# Minibinder design against a Nocardioides fibronectin type III domain-containing protein

The target was a fibronectin type III domain-containing protein from Nocardioides.

Target sequence: MNSLKKAALGAGVTLMAAGGSLFAVPAAHAAPAPVGSVVANRTEPGVCTVRWTYGPTDVFFDLKETDLYTGEVRNAVYAGTVRRAVFTFRNGTHRFRYAVRVSKGGEVSTWKSDICEKA

Starting binder sequence: MEKIVKRKVKIDGNVLTLIDENGKTLEFHLPPESAKEFREILGGKIVEVEMKESALKDPEKFLKELKELLKEIMKQ

Folding the sequences together gives this model.
Amino acid sequence: MNSLKKAALGAGVTLMAAGGSLFAVPAAHAAPAPVGSVVANRTEPGVCTVRWTYGPTDVFFDLKETDLYTGEVRNAVYAGTVRRAVFTFRNGTHRFRYAVRVSKGGEVSTWKSDICEKA
Amino acid sequence: MEKIVKRKVKIDGNVLTLIDENGKTLEFHLPPESAKEFREILGGKIVEVEMKESALKDPEKFLKELKELLKEIMKQ
């Protein structure tokens, strides 16, 4: 079973899913440690800057923005060398929570979060 | 059991964006060398891809597989 289907997309018509090595992976190693801290600050109207601390760089970070008024979620993935992300939004009176977790080798850490407020 | 979803794939600078059928986006902020490869493969085009919903659980594996798939698509 493939999560990405090479042959199907090679025909130029959207076809079936790719599969491959996404089947259940044995738990051969521990989940990565969570990030050290997450700080989210409203740096401008309609802008939140999110910073986190982490040592290793051979990971990915998952970021999750939750609009606390509407419950809507926006996700992003960042390379393991990144320690800062900037989010823009149109609902300047809404409050947002930003959560960060570490992803490595198909395993994820717990989330750590902060609510975006003026510094 | 495994659902198949369609997503459009585009790249702008170092940001690879997946856009689902409802217009919701998922951004991958890539290392510069990886982003350059995706920019060269896509050539400024937006390509629709079918994938399992679960494919995104492992970003590293997903990005490797996506790159190979896009290379195949763009050769034709």
């Amino acid at each position: 079973m493939n999560s990405l289907k090479k042959a199907a997309l090679g025909a130029g018509v959207t076809l079936m899913a790719a599969g491959g090595s996404l089947f259940a992976v044995p738990a051969a190693h521990a989940a990565p440690a969570p990030v050290g801290s997450v700080v989210a600050n409203r740096t401008e109207p309609g802008v939140c800057t999110v910073r986190w601390t982490y040592g290793p760089t051979d990971v990915f970070f998952d970021l999750k923005e939750t609009d606390l008024y509407t419950g809507e979620v926006r996700n992003a993935v960042y390379a393991g060398t990144v320690r800062r992300a900037v989010f823009t939004f149109r609902n300047g009176t809404h409050r947002f929570r930003y959560a960060v977790r570490v992803s490595k080798g198909g395993e994820v850490s717990t989330w750590k979060s902060d609510i975006c407020e003026k510094a | 059991m495994e659902k198949i979803v369609k997503r459009k794939v585009k790249i702008d600078g170092n940001v690879l964006t997946l856009i689902d059928e409802n217009g919701k986006t998922l951004e991958f902020h890539l290392p510069p060398e990886s982003a350059k490869e995706f920019r060269e493969i896509l050539g400024g085009k937006i390509v629709e891809v079918e994938m399992k919903e679960s494919a995104l659980k492992d970003p590293e594996k997903f990005l490797k597989e996506l790159k190979e798939l896009l290379k195949e698509i763009m050769k034709q």

All structures here were computed, and every binding outcome was predicted from the modeled interface rather than measured.

## 1. Asp58→Asn

Asp58→Asn was predicted to leave binding about the same as in the starting design, and was not kept. In this binder loop, aspartate had rested against target Gly106 and hydrogen-bonded to its backbone. Asparagine retained the packing in a shifted pose but lost the bond, suggesting that fit mattered more here than the bond or the charge.

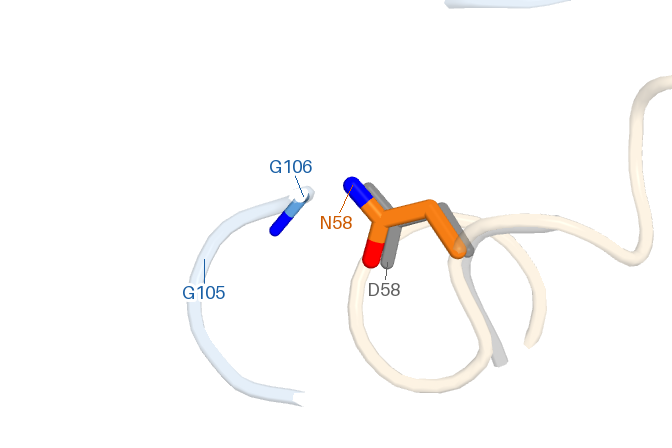
Binder Asp58→Asn beside target Gly105 and Gly106, with the old side chain gray, the new one orange and target residues blue. Only one of the repeated predictions is pictured each time, with dashes for its possible hydrogen bonds; only those that persist from model to model count as bonds in the text.

## 2. Leu63→Trp

Leu63→Trp was predicted to destabilize the complex severely and was dropped. Leucine, in the binder's third helix, had packed against target Phe60. With tryptophan, the binder could not be placed reliably, perhaps because the double ring was too large for that space.

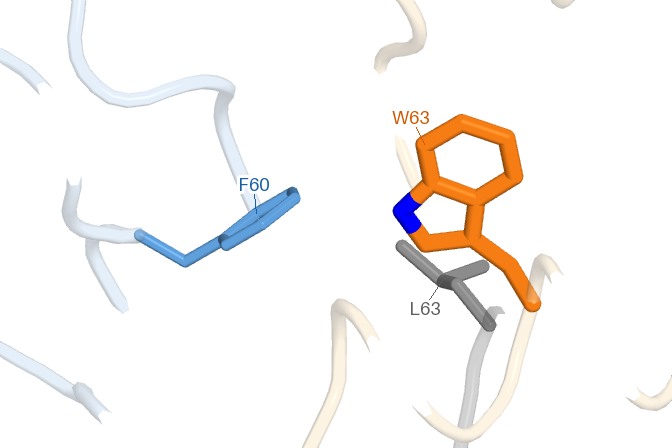
Binder Leu63→Trp with target Phe60.

## 3. Glu27→Lys

The Glu27→Lys candidate was predicted to bind more weakly than the starting design. This position in the binder's third strand kept its backbone hydrogen bond with target Val77, but the pose moved and binder Lys24 lost its bond to the backbone of target Val73. Since backbone pairing does not directly involve the side chain, the charge reversal may have acted through the binder's overall placement.

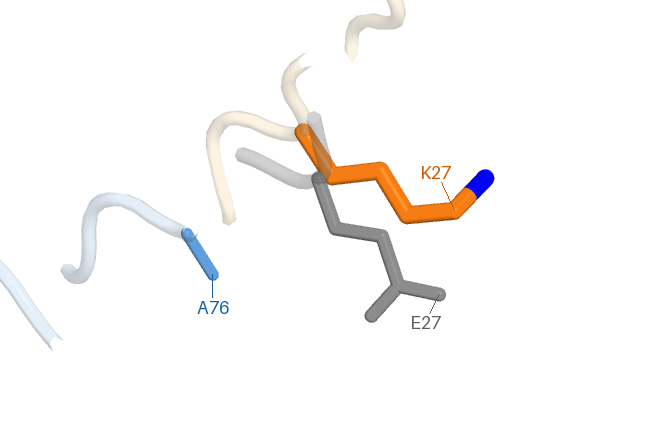
Binder Glu27→Lys near target Ala76.

## 4. Val49→Trp/Pro59→Phe/Lys61→Ser

Together, Val49→Trp/Pro59→Phe/Lys61→Ser were predicted to diminish binding greatly, and none was retained. Binder Pro59 had nestled against target Phe60, Val77 and Ser103, whereas binder Lys61 only grazed target Gly20 and binder Val49 had no consistent partner. No dependable pose emerged. Replacing the compact proline was a plausible cause, although it was not tested alone.

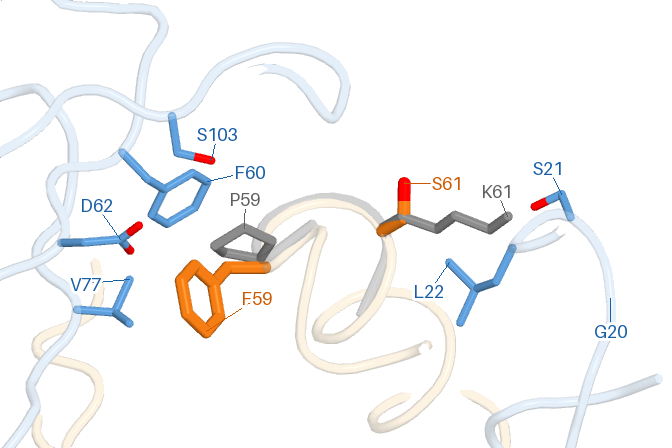
Binder Pro59→Phe/Lys61→Ser laid onto the earlier pose, with target residues including Gly20, Phe60, Val77 and Ser103.

## 5. Asp58→Leu

With Asp58→Leu, the binder was predicted to bind far more weakly than the starting design. Aspartate's contact with target Gly106 gave way to a model too uncertain to interpret. Leucine resembles aspartate and asparagine in shape but is nonpolar, so this site probably favored a polar group beside the target backbone.

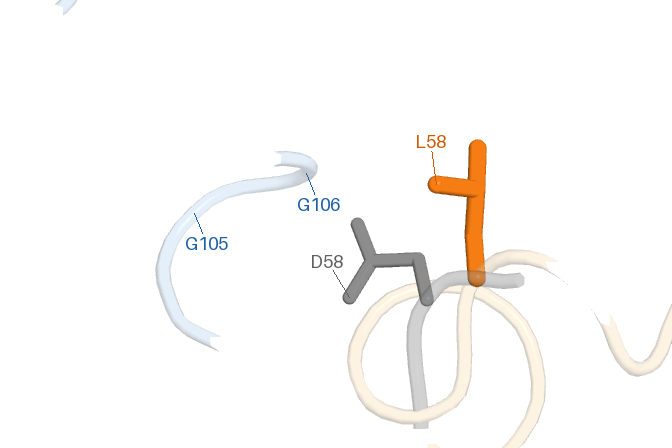
Binder Asp58→Leu next to target Gly105 and Gly106.

## 6. Asp58→Thr

Asp58→Thr was predicted to diminish binding and was set aside. Threonine lost both the hydrogen bond and the packing at target Gly106. As the binder shifted, its Glu60 gained a bond to the backbone of target Gly105, which apparently did not compensate. Although polar, threonine branches close to the backbone and may have lacked the shape that aspartate and asparagine share.

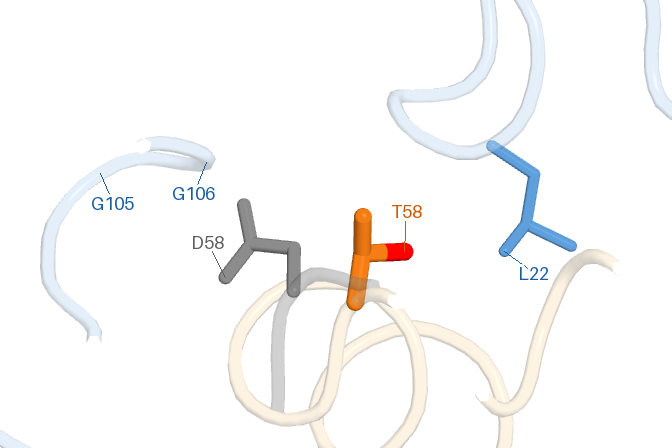
Binder Asp58→Thr with target Leu22, Gly105 and Gly106.

## 7. Glu50→His/Lys52→Trp/Leu66→Trp

Glu50→His/Lys52→Trp/Leu66→Trp was predicted to destabilize the complex greatly relative to the starting design. In the binder's fourth strand, Glu50 and Lys52 had only brushed target Leu9 and Ala18, respectively, while Leu66 in its third helix made no lasting target contact. The candidate had no reliable placement, and those sparse contacts did not explain why. Two bulky tryptophans might have disturbed the binder's own packing.

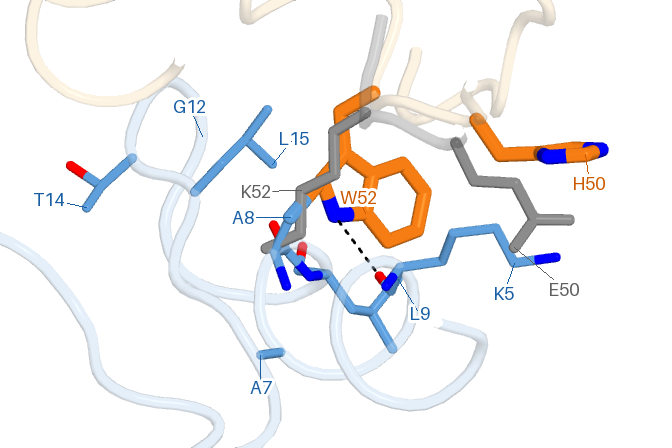
Binder Glu50→His/Lys52→Trp with target residues including Ala8, Leu9, Thr14 and Leu15.

## 8. Leu63→Phe

The candidate carrying Leu63→Phe was predicted to bind much more weakly and was discarded. An aromatic ring could in principle have stacked on target Phe60, where leucine had packed, but no trustworthy arrangement was found. Taken with the tryptophan result, this suggested room for leucine but not for a rigid ring.

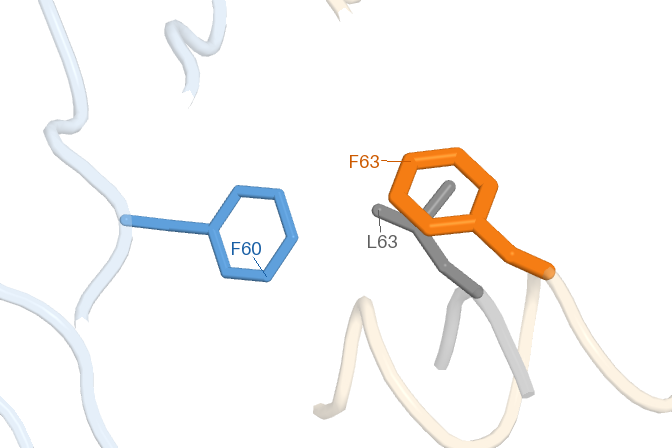
Binder Leu63→Phe alongside target Phe60.

## 9. Glu48→Ser/Val49→Trp/Ile73→Phe

Compared with the starting design, Glu48→Ser/Val49→Trp/Ile73→Phe was predicted to diminish binding. Binder position 73, in the third helix, exchanged its packing on target Leu9 for target Val13. In the binder's fourth strand, Ser48 and Trp49 made only glancing contacts along target Gly12 to Thr14. The shifted pose also cost binder Lys24 its hydrogen bond to target Val73. No single mutation could be blamed.

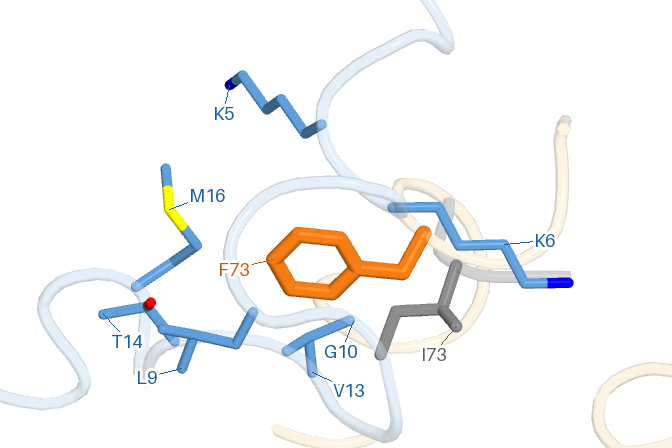
Binder Ile73→Phe with target residues including Leu9, Val13 and Thr14.

## 10. Glu60→Lys

Glu60→Lys was predicted to destabilize the complex, so the starting sequence remained the best design so far. Both side chains at this binder helix position packed against target Phe60, although the pose changed. The contacts did not explain the loss; the reversal of charge was one possible reason.

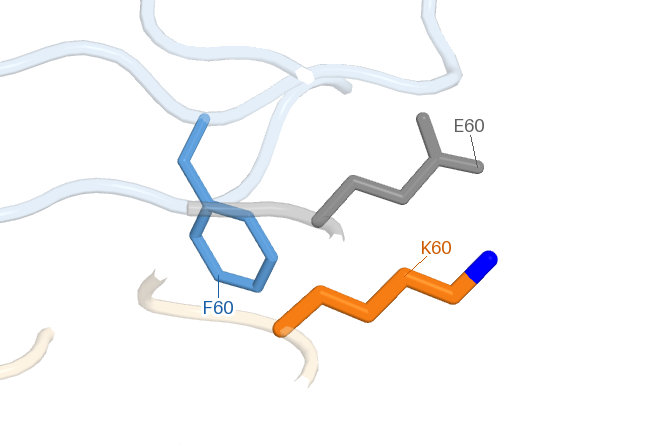
Binder Glu60→Lys beside target Phe60.

## 11. His29→Leu/Leu63→Ile/Glu68→Trp

The combination His29→Leu/Leu63→Ile/Glu68→Trp was predicted to diminish binding sharply and was rejected. Binder His29, in the third strand, had paired its backbone with target Val77 and Ala79, and had both packed against and hydrogen-bonded to target Tyr78. Binder Leu63 had touched target Phe60, while binder Glu68 had no regular partner.

The candidate's pose was unresolved. Leucine cannot make histidine's side-chain hydrogen bonds, which may have mattered, but either of the other mutations could have contributed.

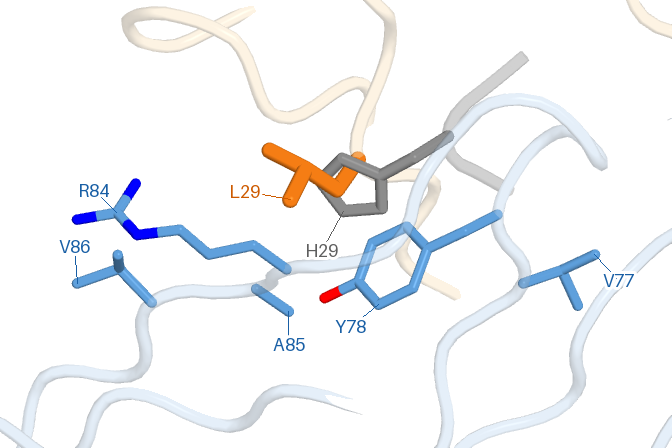
Binder His29→Leu with target Val77, Tyr78, Arg84, Ala85 and Val86.

## 12. Met51→Ile/Lys52→Pro/Glu65→Asp

The combination Met51→Ile/Lys52→Pro/Glu65→Asp was predicted to boost binding and became the best design so far. These binder positions had previously made little or no target contact. In the new pose, Ile51 and Pro52 in the fourth strand packed against target Phe23, and Asp65 in the third helix met target Leu22 and Phe23.

Binder Ala55 and Phe62 also joined in around target Phe23, and binder Lys61 reached target Ala24. Covering this hydrophobic stretch probably helped, but the gain could be credited only to the three mutations as a set.

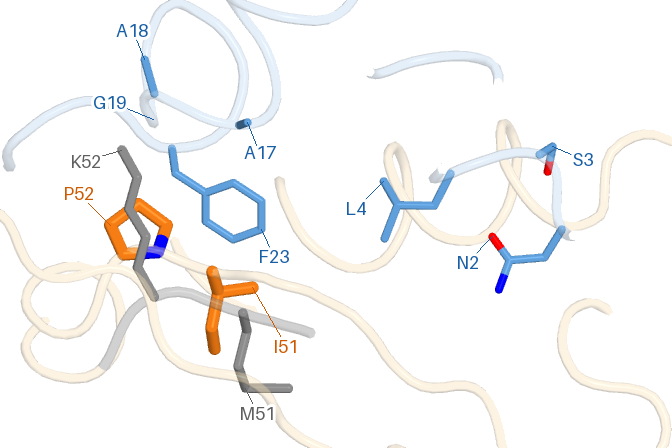
Binder Met51→Ile/Lys52→Pro with target residues including Ala17, Ala18, Gly19 and Phe23.

## 13. Pro52→Ala/Glu60→Lys/Asp65→Glu

The Pro52→Ala/Glu60→Lys/Asp65→Glu candidate was predicted to bind far more weakly than the best design so far. Binder positions 52 and 65 traded their packing on target Phe23 for faint contacts, while binder Lys60 still lay against target Phe60. Binder Lys61 and Leu69 lost target Ala24 and Phe23, respectively, though binder Asp58 gained target Gly105. Looser hydrophobic packing may have added to the cost of Glu60→Lys, which had already been unfavorable alone.

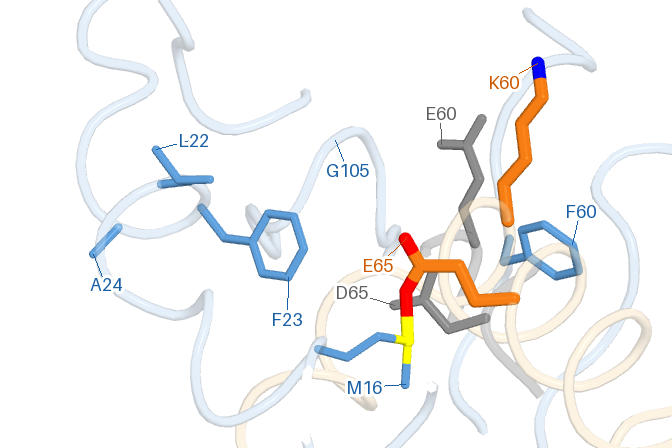
Binder Glu60→Lys/Asp65→Glu with target Met16, Leu22, Phe23, Ala24, Phe60 and Gly105.

## 14. Pro31→Ala

Pro31→Ala was predicted to stabilize the complex and was carried forward with the three mutations from candidate 12. Proline in this binder loop had packed against target Ala79, which alanine only skimmed. The pose changed, and binder Ile51, Pro52 and Ala55 left target Phe23, with the first two now lying against target Leu15 and Met16, respectively.

The reduced local contact did not explain the gain. Removing proline's backbone constraint may have let the binder settle more favorably.

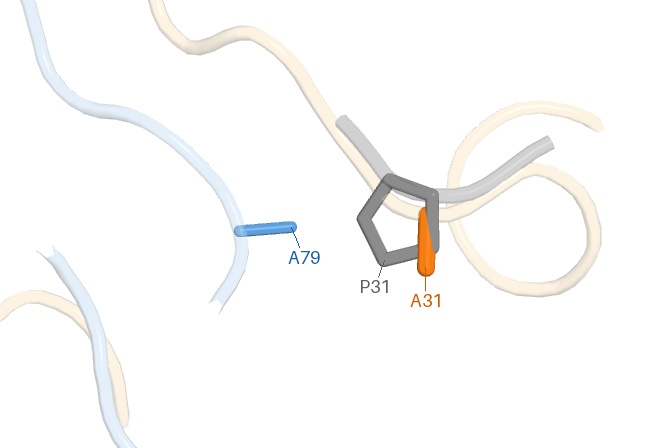
Binder Pro31→Ala next to target Ala79.

## 15. Phe28→Arg/Glu50→Asp/Pro59→Val

Phe28→Arg/Glu50→Asp/Pro59→Val was predicted to destabilize the complex severely and was not adopted. Binder Phe28 and Pro59 had both pressed against target Val77, while binder Glu50 lightly touched target Val13 and Leu15. The candidate could not be positioned with confidence. Introducing a charge beside a nonpolar target residue and removing the proline ring were both plausible causes, but their effects could not be separated.

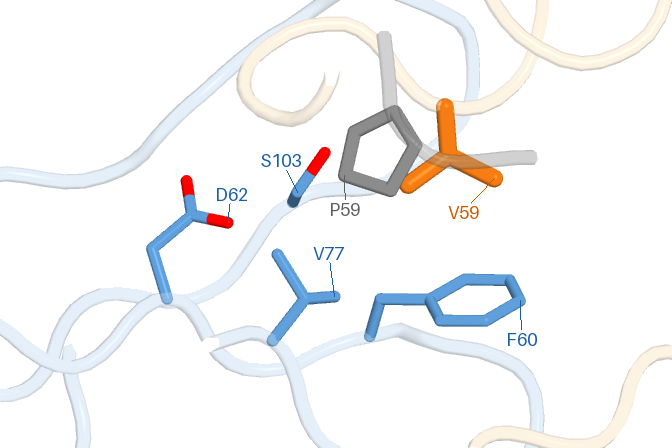
Binder Pro59→Val with target Phe60, Asp62, Val77 and Ser103.

## 16. Phe62→Leu

Relative to the best design so far, Phe62→Leu was predicted to diminish binding greatly. Phenylalanine in the binder's third helix had packed against target Leu15, whereas leucine made no sustained target contact. The binder moved, and its Glu60 gained a hydrogen bond to the backbone of target Gly105. Hydrophobicity alone seemed insufficient at position 62, where the ring's reach or broad face probably mattered.

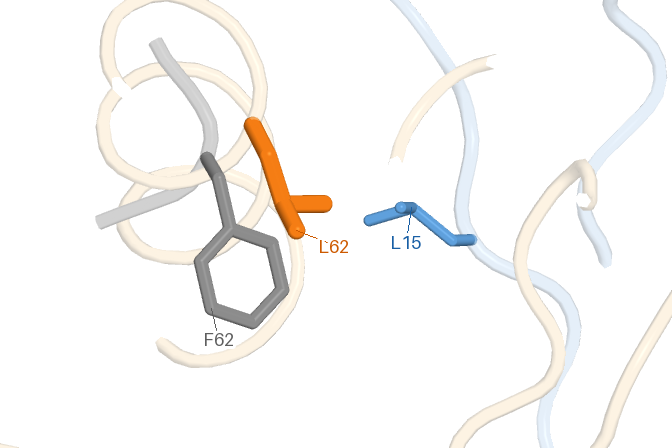
Binder Phe62→Leu beside target Leu15.

## 17. Glu27→Asp

With Glu27→Asp, the binder was predicted to bind about as tightly as the best design so far, which stayed in place. The backbone hydrogen bond with target Val77 survived a shift in pose. Since lysine had been unfavorable here in the starting design, charge appeared to matter more than side-chain length.

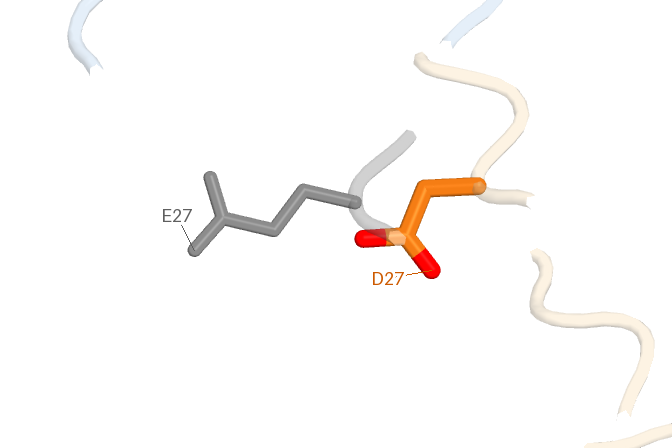
Binder Glu27→Asp, with no target residue near enough to be drawn.

## 18. Ala55→Arg

Ala55→Arg was predicted to leave the stability of the complex essentially unchanged and was not kept. Alanine in the binder's second helix had made marginal contact with target Ala17, and arginine found no steady partner in the altered pose. The long, charged side chain may simply have extended into solvent.

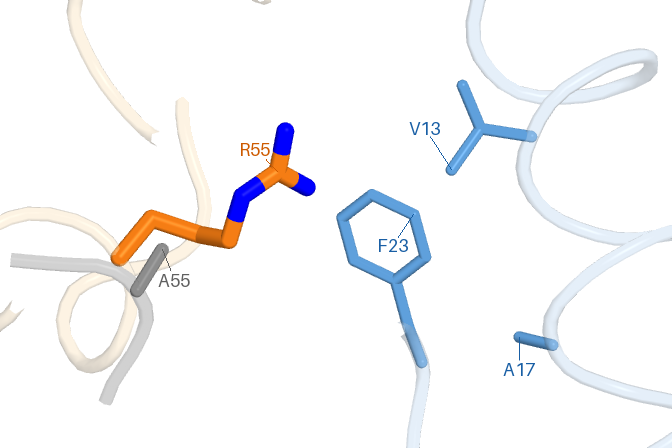
Binder Ala55→Arg with target Val13, Ala17 and Phe23.

## 19. Pro52→Asp

Pro52→Asp was predicted to diminish binding and was dropped. Proline had rested on target Met16, but aspartate only grazed target Leu9 and Gly10. As the pose shifted, binder Leu69 also lost its packing against target Leu15. A charged carboxylate probably suited this hydrophobic stretch less well than proline's nonpolar ring.

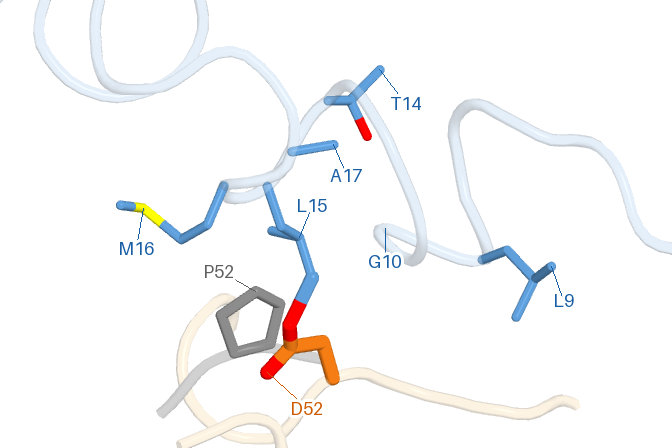
Binder Pro52→Asp with target residues including Leu9, Gly10, Leu15 and Met16.

## The final design and what the predictions favored

The best design overall was candidate 14, carrying Pro31→Ala/Met51→Ile/Lys52→Pro/Glu65→Asp. It was predicted to bind far more tightly than the starting design, and its interface was modeled with confidence.

Final binder sequence: MEKIVKRKVKIDGNVLTLIDENGKTLEFHLAPESAKEFREILGGKIVEVEIPESALKDPEKFLKDLKELLKEIMKQ

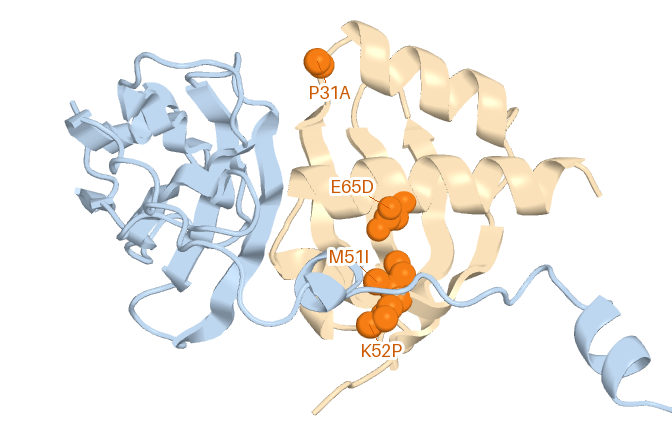
The final complex, with the target pale blue, the binder pale orange and side chains that differ from the start as orange spheres.

The predictions favored a binder strand whose backbone, at positions 27 and 29, paired with target Val77 and Ala79. Along it, binder Leu26 and Phe28 supplied nonpolar packing against target Asn75 and Val77, and binder His29 offered target Tyr78 both a ring and a hydrogen bond. Either acidic residue suited binder position 27, and alanine was preferred to proline at 31.

Around target Phe60, the favored binder residues were a compact Pro59, an acidic Glu60 and an aliphatic Leu63, with aspartate or asparagine at 58 facing target Gly106. The target's hydrophobic Val13, Leu15 and Met16 were covered by binder Ile51, Pro52, Phe62, Asp65 and Leu69, and single mutations supported the aromatic ring at 62 and the proline at 52. Target partners in this region changed between models, so its nonpolar character was a safer guide than any exact pairing.

The predictions argued against aromatic rings at binder position 63, leucine or threonine at 58, lysine at 27 or 60, leucine at 62 and aspartate at 52. They also favored leaving binder Phe28, His29 and Pro59 intact, although those residues were replaced only alongside other mutations.